Scientist: A phenylalanine sits among the lysines and glutamates on one helical face of our target, an archaeal four helix bundle protein, and a nanobody is modelled against that face.

The target reads: MVVMSLVNIERGILNFGVYKELFPLVINTYKFLEENKSSINDNFIFQETISNLINILSFLSKGYNKYHSNEKSLLYSYSRDCVSTTQSNLLILSEINKDLSKDKILFFYNQFEEKIKYFNGLIKKIEENKK

The starting nanobody, numbered sequentially along its chain, reads: QVQLAESGGGLVQPGGSLRLSCSASGGTDGVFAYGWYRQAPGKQRELVASILVGLFDTTNYADSVKGRFTISRDNVEKRVYLEMNNLKPEDTAVYYCNAMDAKDDYWGQGTQVTVSS

Folding the sequences together gives this model.
């Protein structure tokens, strides 16, 4: 019997390049926030940030599995909105929690900024194919 | 605690190539990103390339090095590489290997890259 790792699964969402680009960024941002939770008091923004991180991947997955192009484009736009909201919330968390590393916040912020181009390219391609 | 050591720097002509290597040791299991940074005299340290570690490794590059530099990782050898091609005088700097986990940044000692005729 061959034990198959997740990276070797060649169907479904694991074939989706944009999902794969966002996956380690979302997971590592989540880990950073959770492992620094003691520097973040019981905070609505913390929980909202975690929710937005998860939804980046959830909306990508939903859009990938839609049949109709306009539903795909809309769900991918929702995922992009979650990226922007995550960036904003990271800045808010940094400002209100002085013990949270500003350099790590900036690192994640800039990584998310680089990923926005993948959403724009993805949505543009879908809109071009509708014609 | 993660310890990093760079090698592979040197003097090279414009248009030439170098391969930097960074050995990583210690508690690397928690590292979620490796990177190469550079600092030229009188300038701030800038990110050149990074690898985010996960189910899939993903890479990012500074615009000034895209298409010329390639970052890669060998998890078996615990090494991170920077392949630098078509080098220009403006690439002259001390290059630092970086590792990042949730609590700390780790840095190597740096290796000098000089691009000059």
């Amino acid at each position: 019997m061959v034990v198959m790792s997740l990276v070797n699964i060649e169907r479904g969402i694991l074939n989706f390049g944009v999902y794969k680009e966002l996956f380690p960024l979302v997971i590592n941002t989540y880990k950073f926030l959770e492992e620094n939770k003691s520097s973040i008091n019981d905070n609505f923004i913390f929980q909202e940030t975690i929710s937005n991180l998860i939804n980046i991947l959830s909306f990508l997955s939903k859009g990938y599995n839609k049949y109709h192009s306009n539903e795909k484009s809309l769900l991918y736009s929702y995922s992009r909105d979650c990226v922007s909201t995550t960036q904003s919330n990271l800045l808010i968390l940094s400002e209100i929690n002085k013990d949270l590393s500003k350099d790590k916040i900036l690192f994640f912020y800039n990584q998310f900024e680089e990923k926005i181009k993948y959403f724009n390219g993805l949505i543009k391609k879908i809109e071009e194919n509708k014609k | 605690q993660v310890q990093l050591a760079e090698s592979g720097g040197g003097l090279v002509q414009p248009g030439g190539s170098l391969r930097l290597s960074c050995s990583a040791s210690g508690g690397t299991d928690g590292v979620f990103a490796y990177g190469w940074y550079r600092q030229a005299p009188g300038k701030q340290r800038e990110l050149v390339a990074s690898i985010l570690v996960g189910l899939f490794d993903t890479t990012n590059y500074a615009d000034s090095v895209k298409g010329r530099f390639t970052i890669s990782r060998d998890n078996v050898e615990k090494r991170v590489y920077l392949e630098m091609n078509n080098l220009k005088p403006e690439d002259t700097a001390v290059y630092y290997c970086n590792a990042m986990d949730a609590k700390d940044d780790y840095w190597g000692q740096g290796t000098q890259v000089t691009v000059s005729s």

Colleague: That is target F107, met by binder A33, L52 and M100. CDR2 also covers target F23 and P24, while CDR3 reaches K104. Every structure and effect here is computed, with no experiment to confirm it.

Scientist: What does L52R do in CDR2?

Colleague: It is predicted to destabilize the complex. L52 rests against target P24, L25 and F107, whereas the mutant has no reliable pose. A charged arginine probably suits that nonpolar patch poorly.

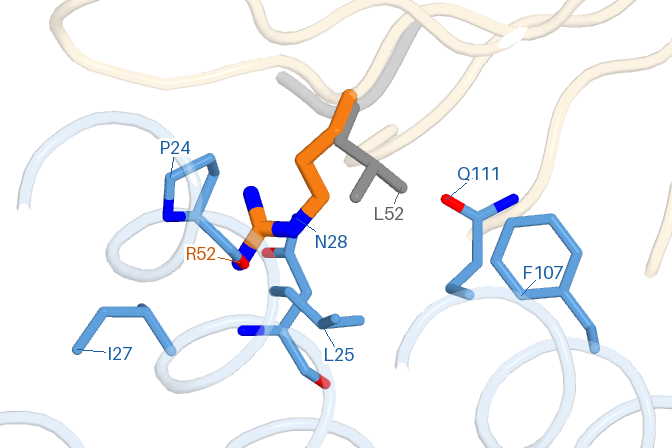
L52R laid onto the earlier pose near target P24, L25 and F107, with the old side chain gray, the new one orange and target residues blue. In every panel, a dashed line is a polar contact in that particular model; the text follows the consensus of the predictions, so the two can differ.

Scientist: And G54F, in the same loop?

Colleague: The prediction is a less stable complex. G54 only grazes target P24, and with phenylalanine the nanobody finds no convincing placement. The ring may be too large for the space.

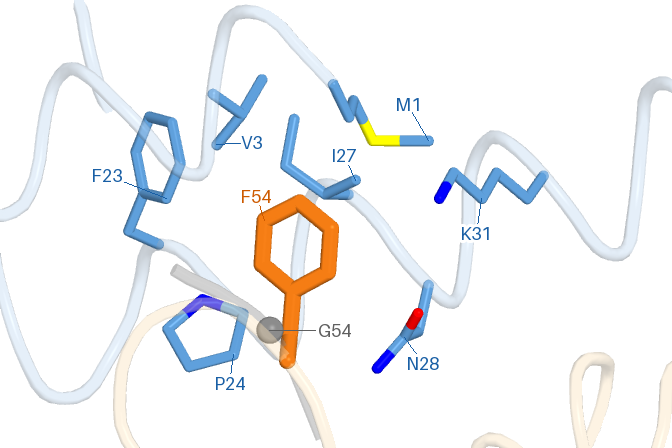
G54F near target F23, P24 and I27.

Scientist: What about A102W in CDR3?

Colleague: Predicted stability is about unchanged. Tryptophan keeps alanine's contact with target E35 and backbone hydrogen bond to N36, and adds target N28, K31 and F32. However, the binder's own F32 loses its backbone bond to N28, which may offset the gain. The starting design remains the baseline.

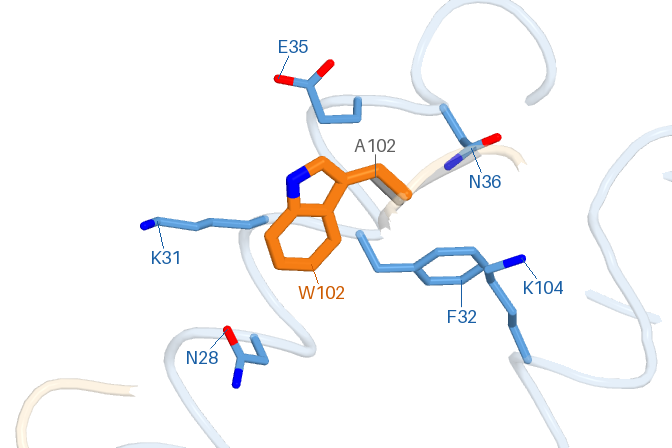
A102W with target N28, K31, F32 and E35.

Scientist: How does F32Y+G54A+T58E+A102V fare?

Colleague: This mutant is predicted to destabilize the complex, and its pose is uncertain. In the baseline, binder F32 in CDR1 touches target N28 and F108, and T58 in CDR2 touches E21 and P24. A glutamate beside E21 could be repelled, but no single substitution can be blamed.

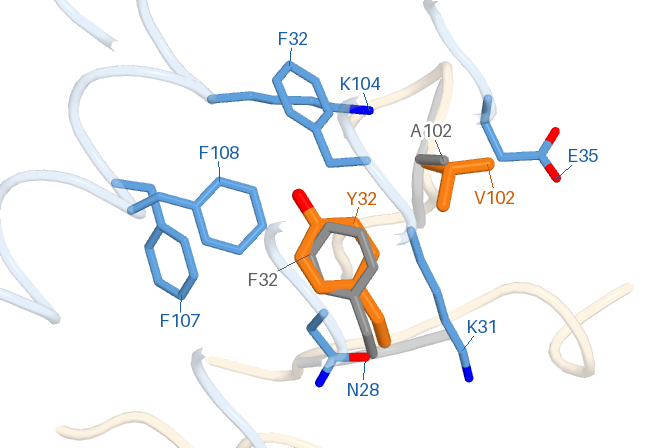
F32Y and A102V near target N28, E35 and F108.

Scientist: And F32H+V53Q+F56W+A102T?

Colleague: Destabilization is predicted here too. The substitutions affect both backbone partners of target N28, binder F32 and V53, along with F56, which lies against target V7, L14, K20 and F23. Without a dependable pose, their effects cannot be separated.

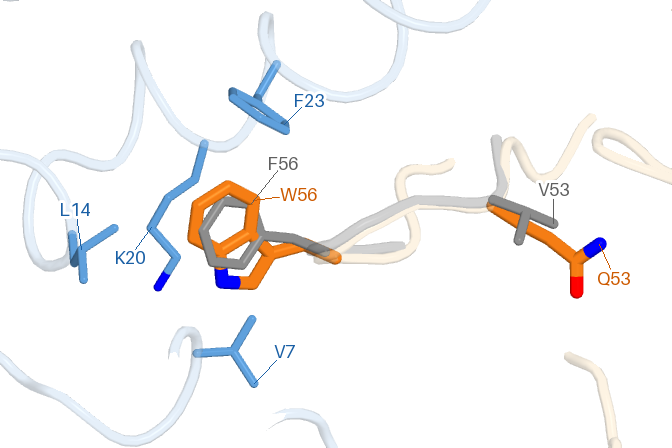
F56W and V53Q, shown with target V7, L14, K20 and F23.

Scientist: What happens with F32V+L52V+F56Y+D105T?

Colleague: The complex is predicted to be less stable, with no trustworthy arrangement. The valines shorten nonpolar side chains, tyrosine adds a hydroxyl, and threonine cannot keep binder D105's salt bridge to target K104. Any of these might matter.

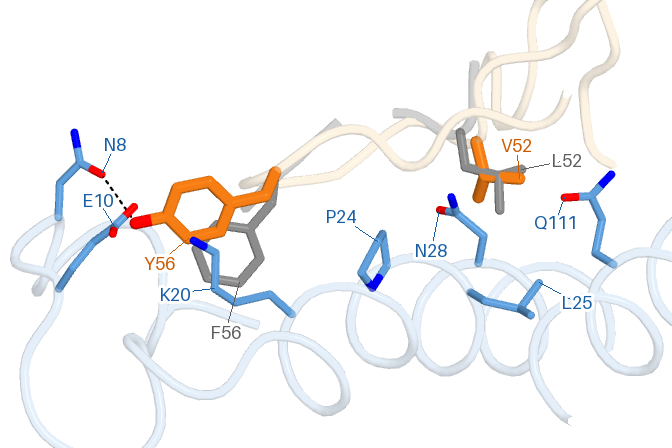
L52V and F56Y near target K20, P24 and L25.

Scientist: What about G54A alone?

Colleague: It is predicted to stabilize the complex. Where glycine hardly reaches target P24, alanine nestles against both F23 and P24. A methyl group seems to fill a gap too small for phenylalanine, and it may also stiffen the loop. This mutant becomes the baseline.

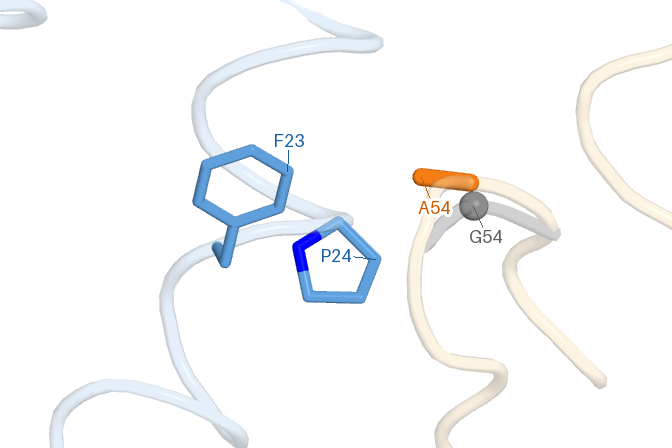
G54A beside target F23 and P24.

Scientist: And T58I on that baseline?

Colleague: A loss of stability is predicted. Threonine sits against target E21 and P24, while the isoleucine mutant cannot be placed with confidence. Removing a hydroxyl beside a glutamate may be unfavorable.

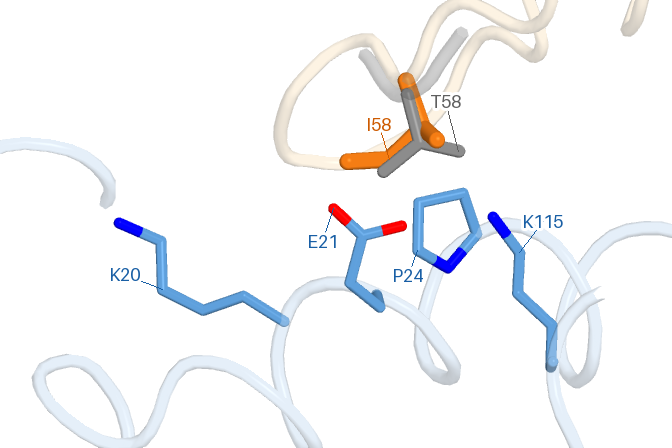
T58I near target K20, E21 and P24.

Scientist: What does F56W do by itself?

Colleague: It is predicted to stabilize the complex strongly. In this baseline, F56 contacts target L14, K20 and F23. Tryptophan keeps those, adds V7 and P24, and hydrogen bonds to the K20 backbone. Its broader ring and NH donor plausibly explain the gain, even though binder D101 loses a backbone bond to target K104. The baseline now carries G54A+F56W.

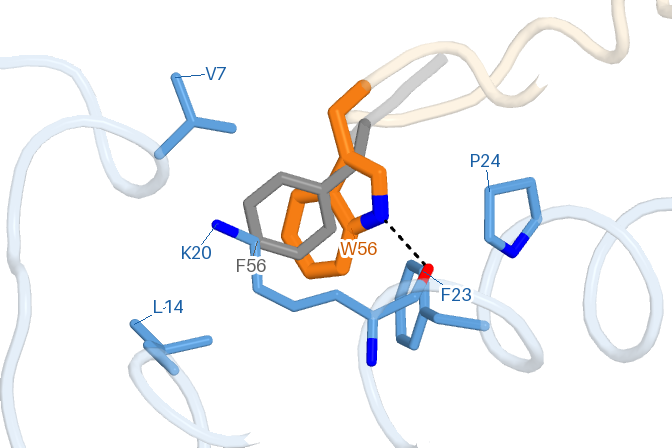
F56W among target V7, L14, K20, F23 and P24.

Scientist: How about F32G+L55I+W56F+D105G?

Colleague: Together they are predicted to stabilize the complex further, so this is the new baseline. Binder G32 gives up the ring's packing but keeps the backbone bond to target N28, and I55 touches target F23 as leucine does. F56 loses target V7, L14 and the bond to K20. G105 loses the salt bridge to target K104, but also an unfavorable approach to target D103.

Scientist: Does anything make up for those losses?

Colleague: Binder S50 gains packing against target F107, and L52 against P24 and Q111. The nanobody may sit better overall, but no substitution can take the credit alone, and this does not show that phenylalanine beats tryptophan.

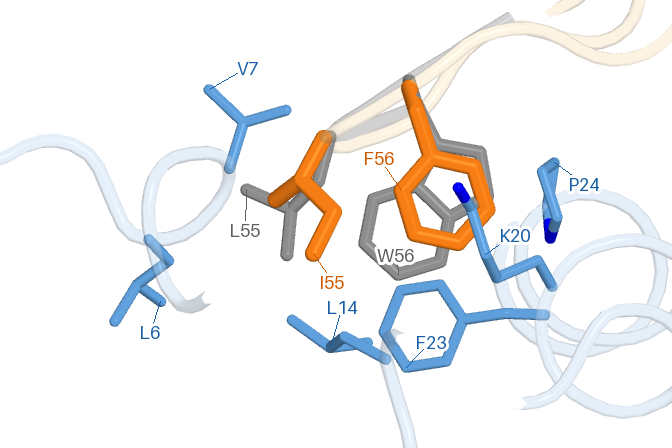
W56F and L55I near target V7, L14, K20 and F23.

Scientist: What follows from G32Y?

Colleague: It is predicted to destabilize the complex sharply. Tyrosine keeps the backbone bond and adds packing on target N28 and F108. Meanwhile, binder L52 loses target P24, A102 loses K31, and K103 loses E35. In this background, a ring here may shift the other loops out of place.

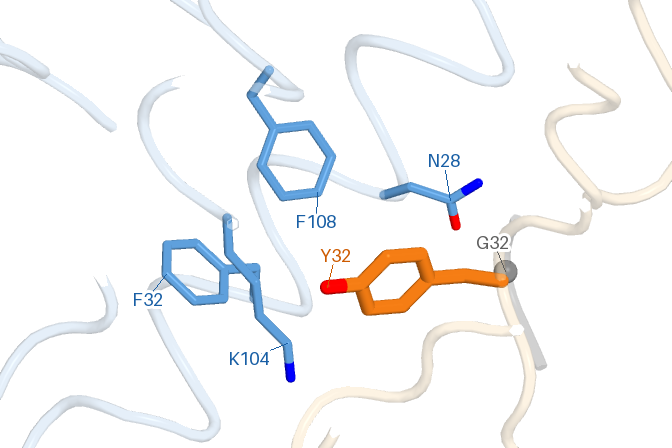
G32Y with target N28, F32, K104 and F108.

Scientist: And A102M?

Colleague: A large drop in stability is predicted. Both residues touch target K31 and E35, but the backbone hydrogen bond moves from target K104 to N36. That shift may be costly, though the contacts hardly explain so large an effect. Bulk alone is a doubtful cause, since tryptophan is tolerated in the starting design.

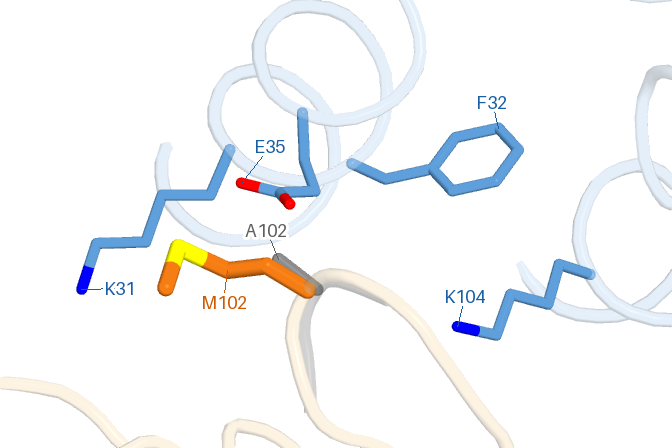
A102M near target K31, E35 and K104.

Scientist: What does T58I do on the present baseline?

Colleague: Again it is predicted to destabilize the complex. Isoleucine keeps target E21 and P24 and adds K20, while binder M100 gains target F108. The extra contacts do not account for a loss, but threonine's preference in both backgrounds suggests that this charged edge suits a small polar residue.

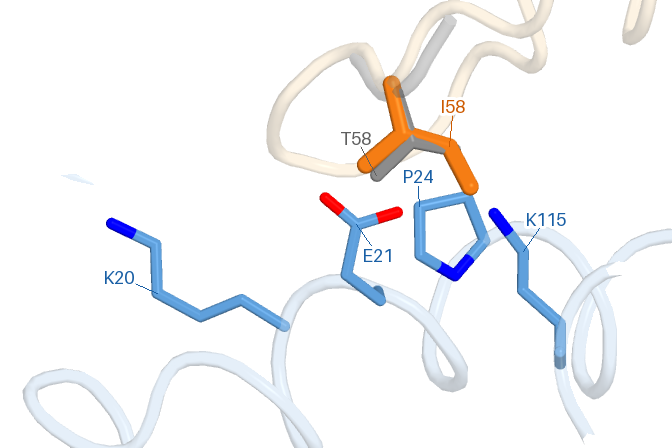
T58I beside target K20, E21 and P24.

Scientist: And F56R?

Colleague: The complex is predicted to be far less stable. Phenylalanine lies against target K20, F23 and P24, and arginine leaves no credible pose. It probably fits the nonpolar surface badly and brings positive charge close to K20.

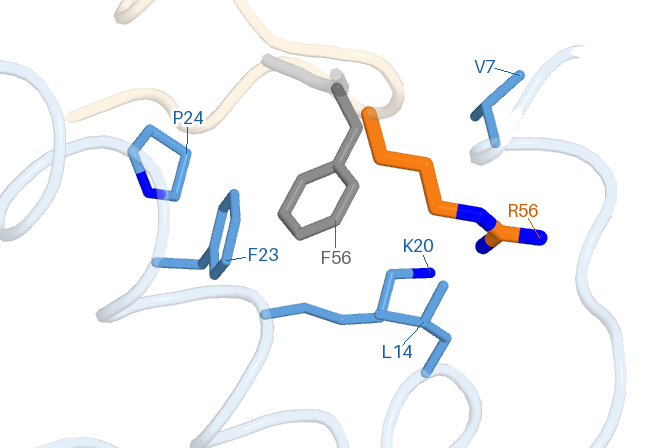
F56R laid onto the earlier pose near target K20, F23 and P24.

Scientist: What about T59V in CDR2?

Colleague: It leaves predicted stability essentially the same. Threonine only brushes target K115, and valine makes no consistent contact, so there seems little to gain or lose. The baseline keeps T59.

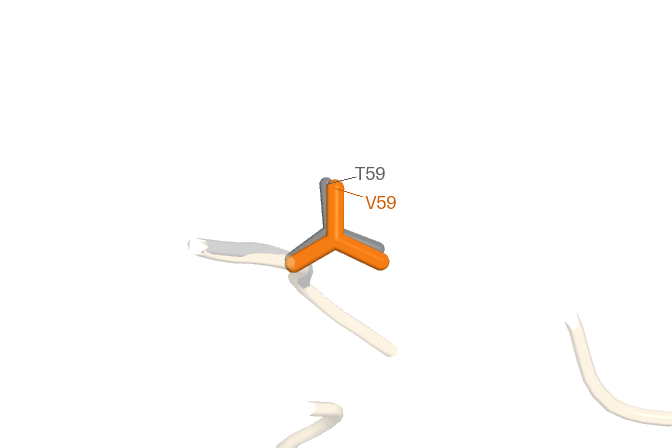
T59V, with no target residue close enough to be drawn.

Scientist: Which design comes out best overall?

Colleague: The starting nanobody with F32G+G54A+L55I+D105G, position 56 having returned to phenylalanine. Its modelled interface is confident, and its complex is predicted to be far more stable than the starting one.

Its sequence is: QVQLAESGGGLVQPGGSLRLSCSASGGTDGVGAYGWYRQAPGKQRELVASILVAIFDTTNYADSVKGRFTISRDNVEKRVYLEMNNLKPEDTAVYYCNAMDAKDGYWGQGTQVTVSS

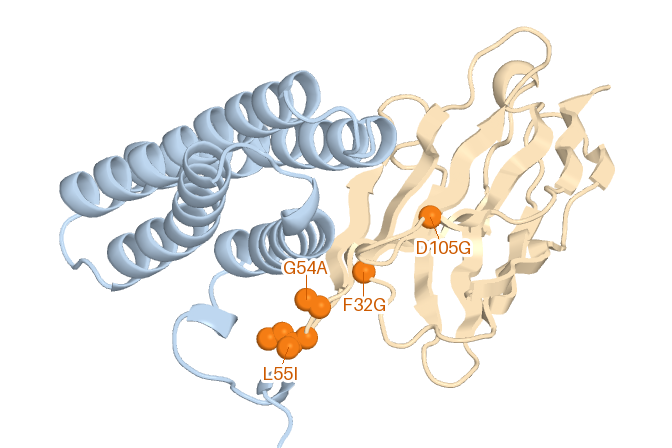
The whole final complex, with the target pale blue, the binder pale orange and side chains that differ from the start as orange spheres.

Scientist: So what does this target want from a binder?

Colleague: The predictions favor a nonpolar CDR2 over target F23, P24 and F107, with leucine at binder 52, a small alanine at 54, an aliphatic residue at 55 and an aromatic ring at 56. Tryptophan is favored there in the direct comparison, although the best design has phenylalanine. Binder A33, L47, S50 and M100 also surround target F107.

Around that core, the models hold target N28 through the backbone of binder 32 and 53, and target K104 through the CDR3 backbone. In the best design they favor glycine at binder 32, threonine at 58 and alanine at 102. They disfavor arginine at 52 or 56, phenylalanine at 54, isoleucine at 58 and, in that design, tyrosine at 32 or methionine at 102. Extra contact is no guarantee of predicted stability, especially when it costs contacts elsewhere.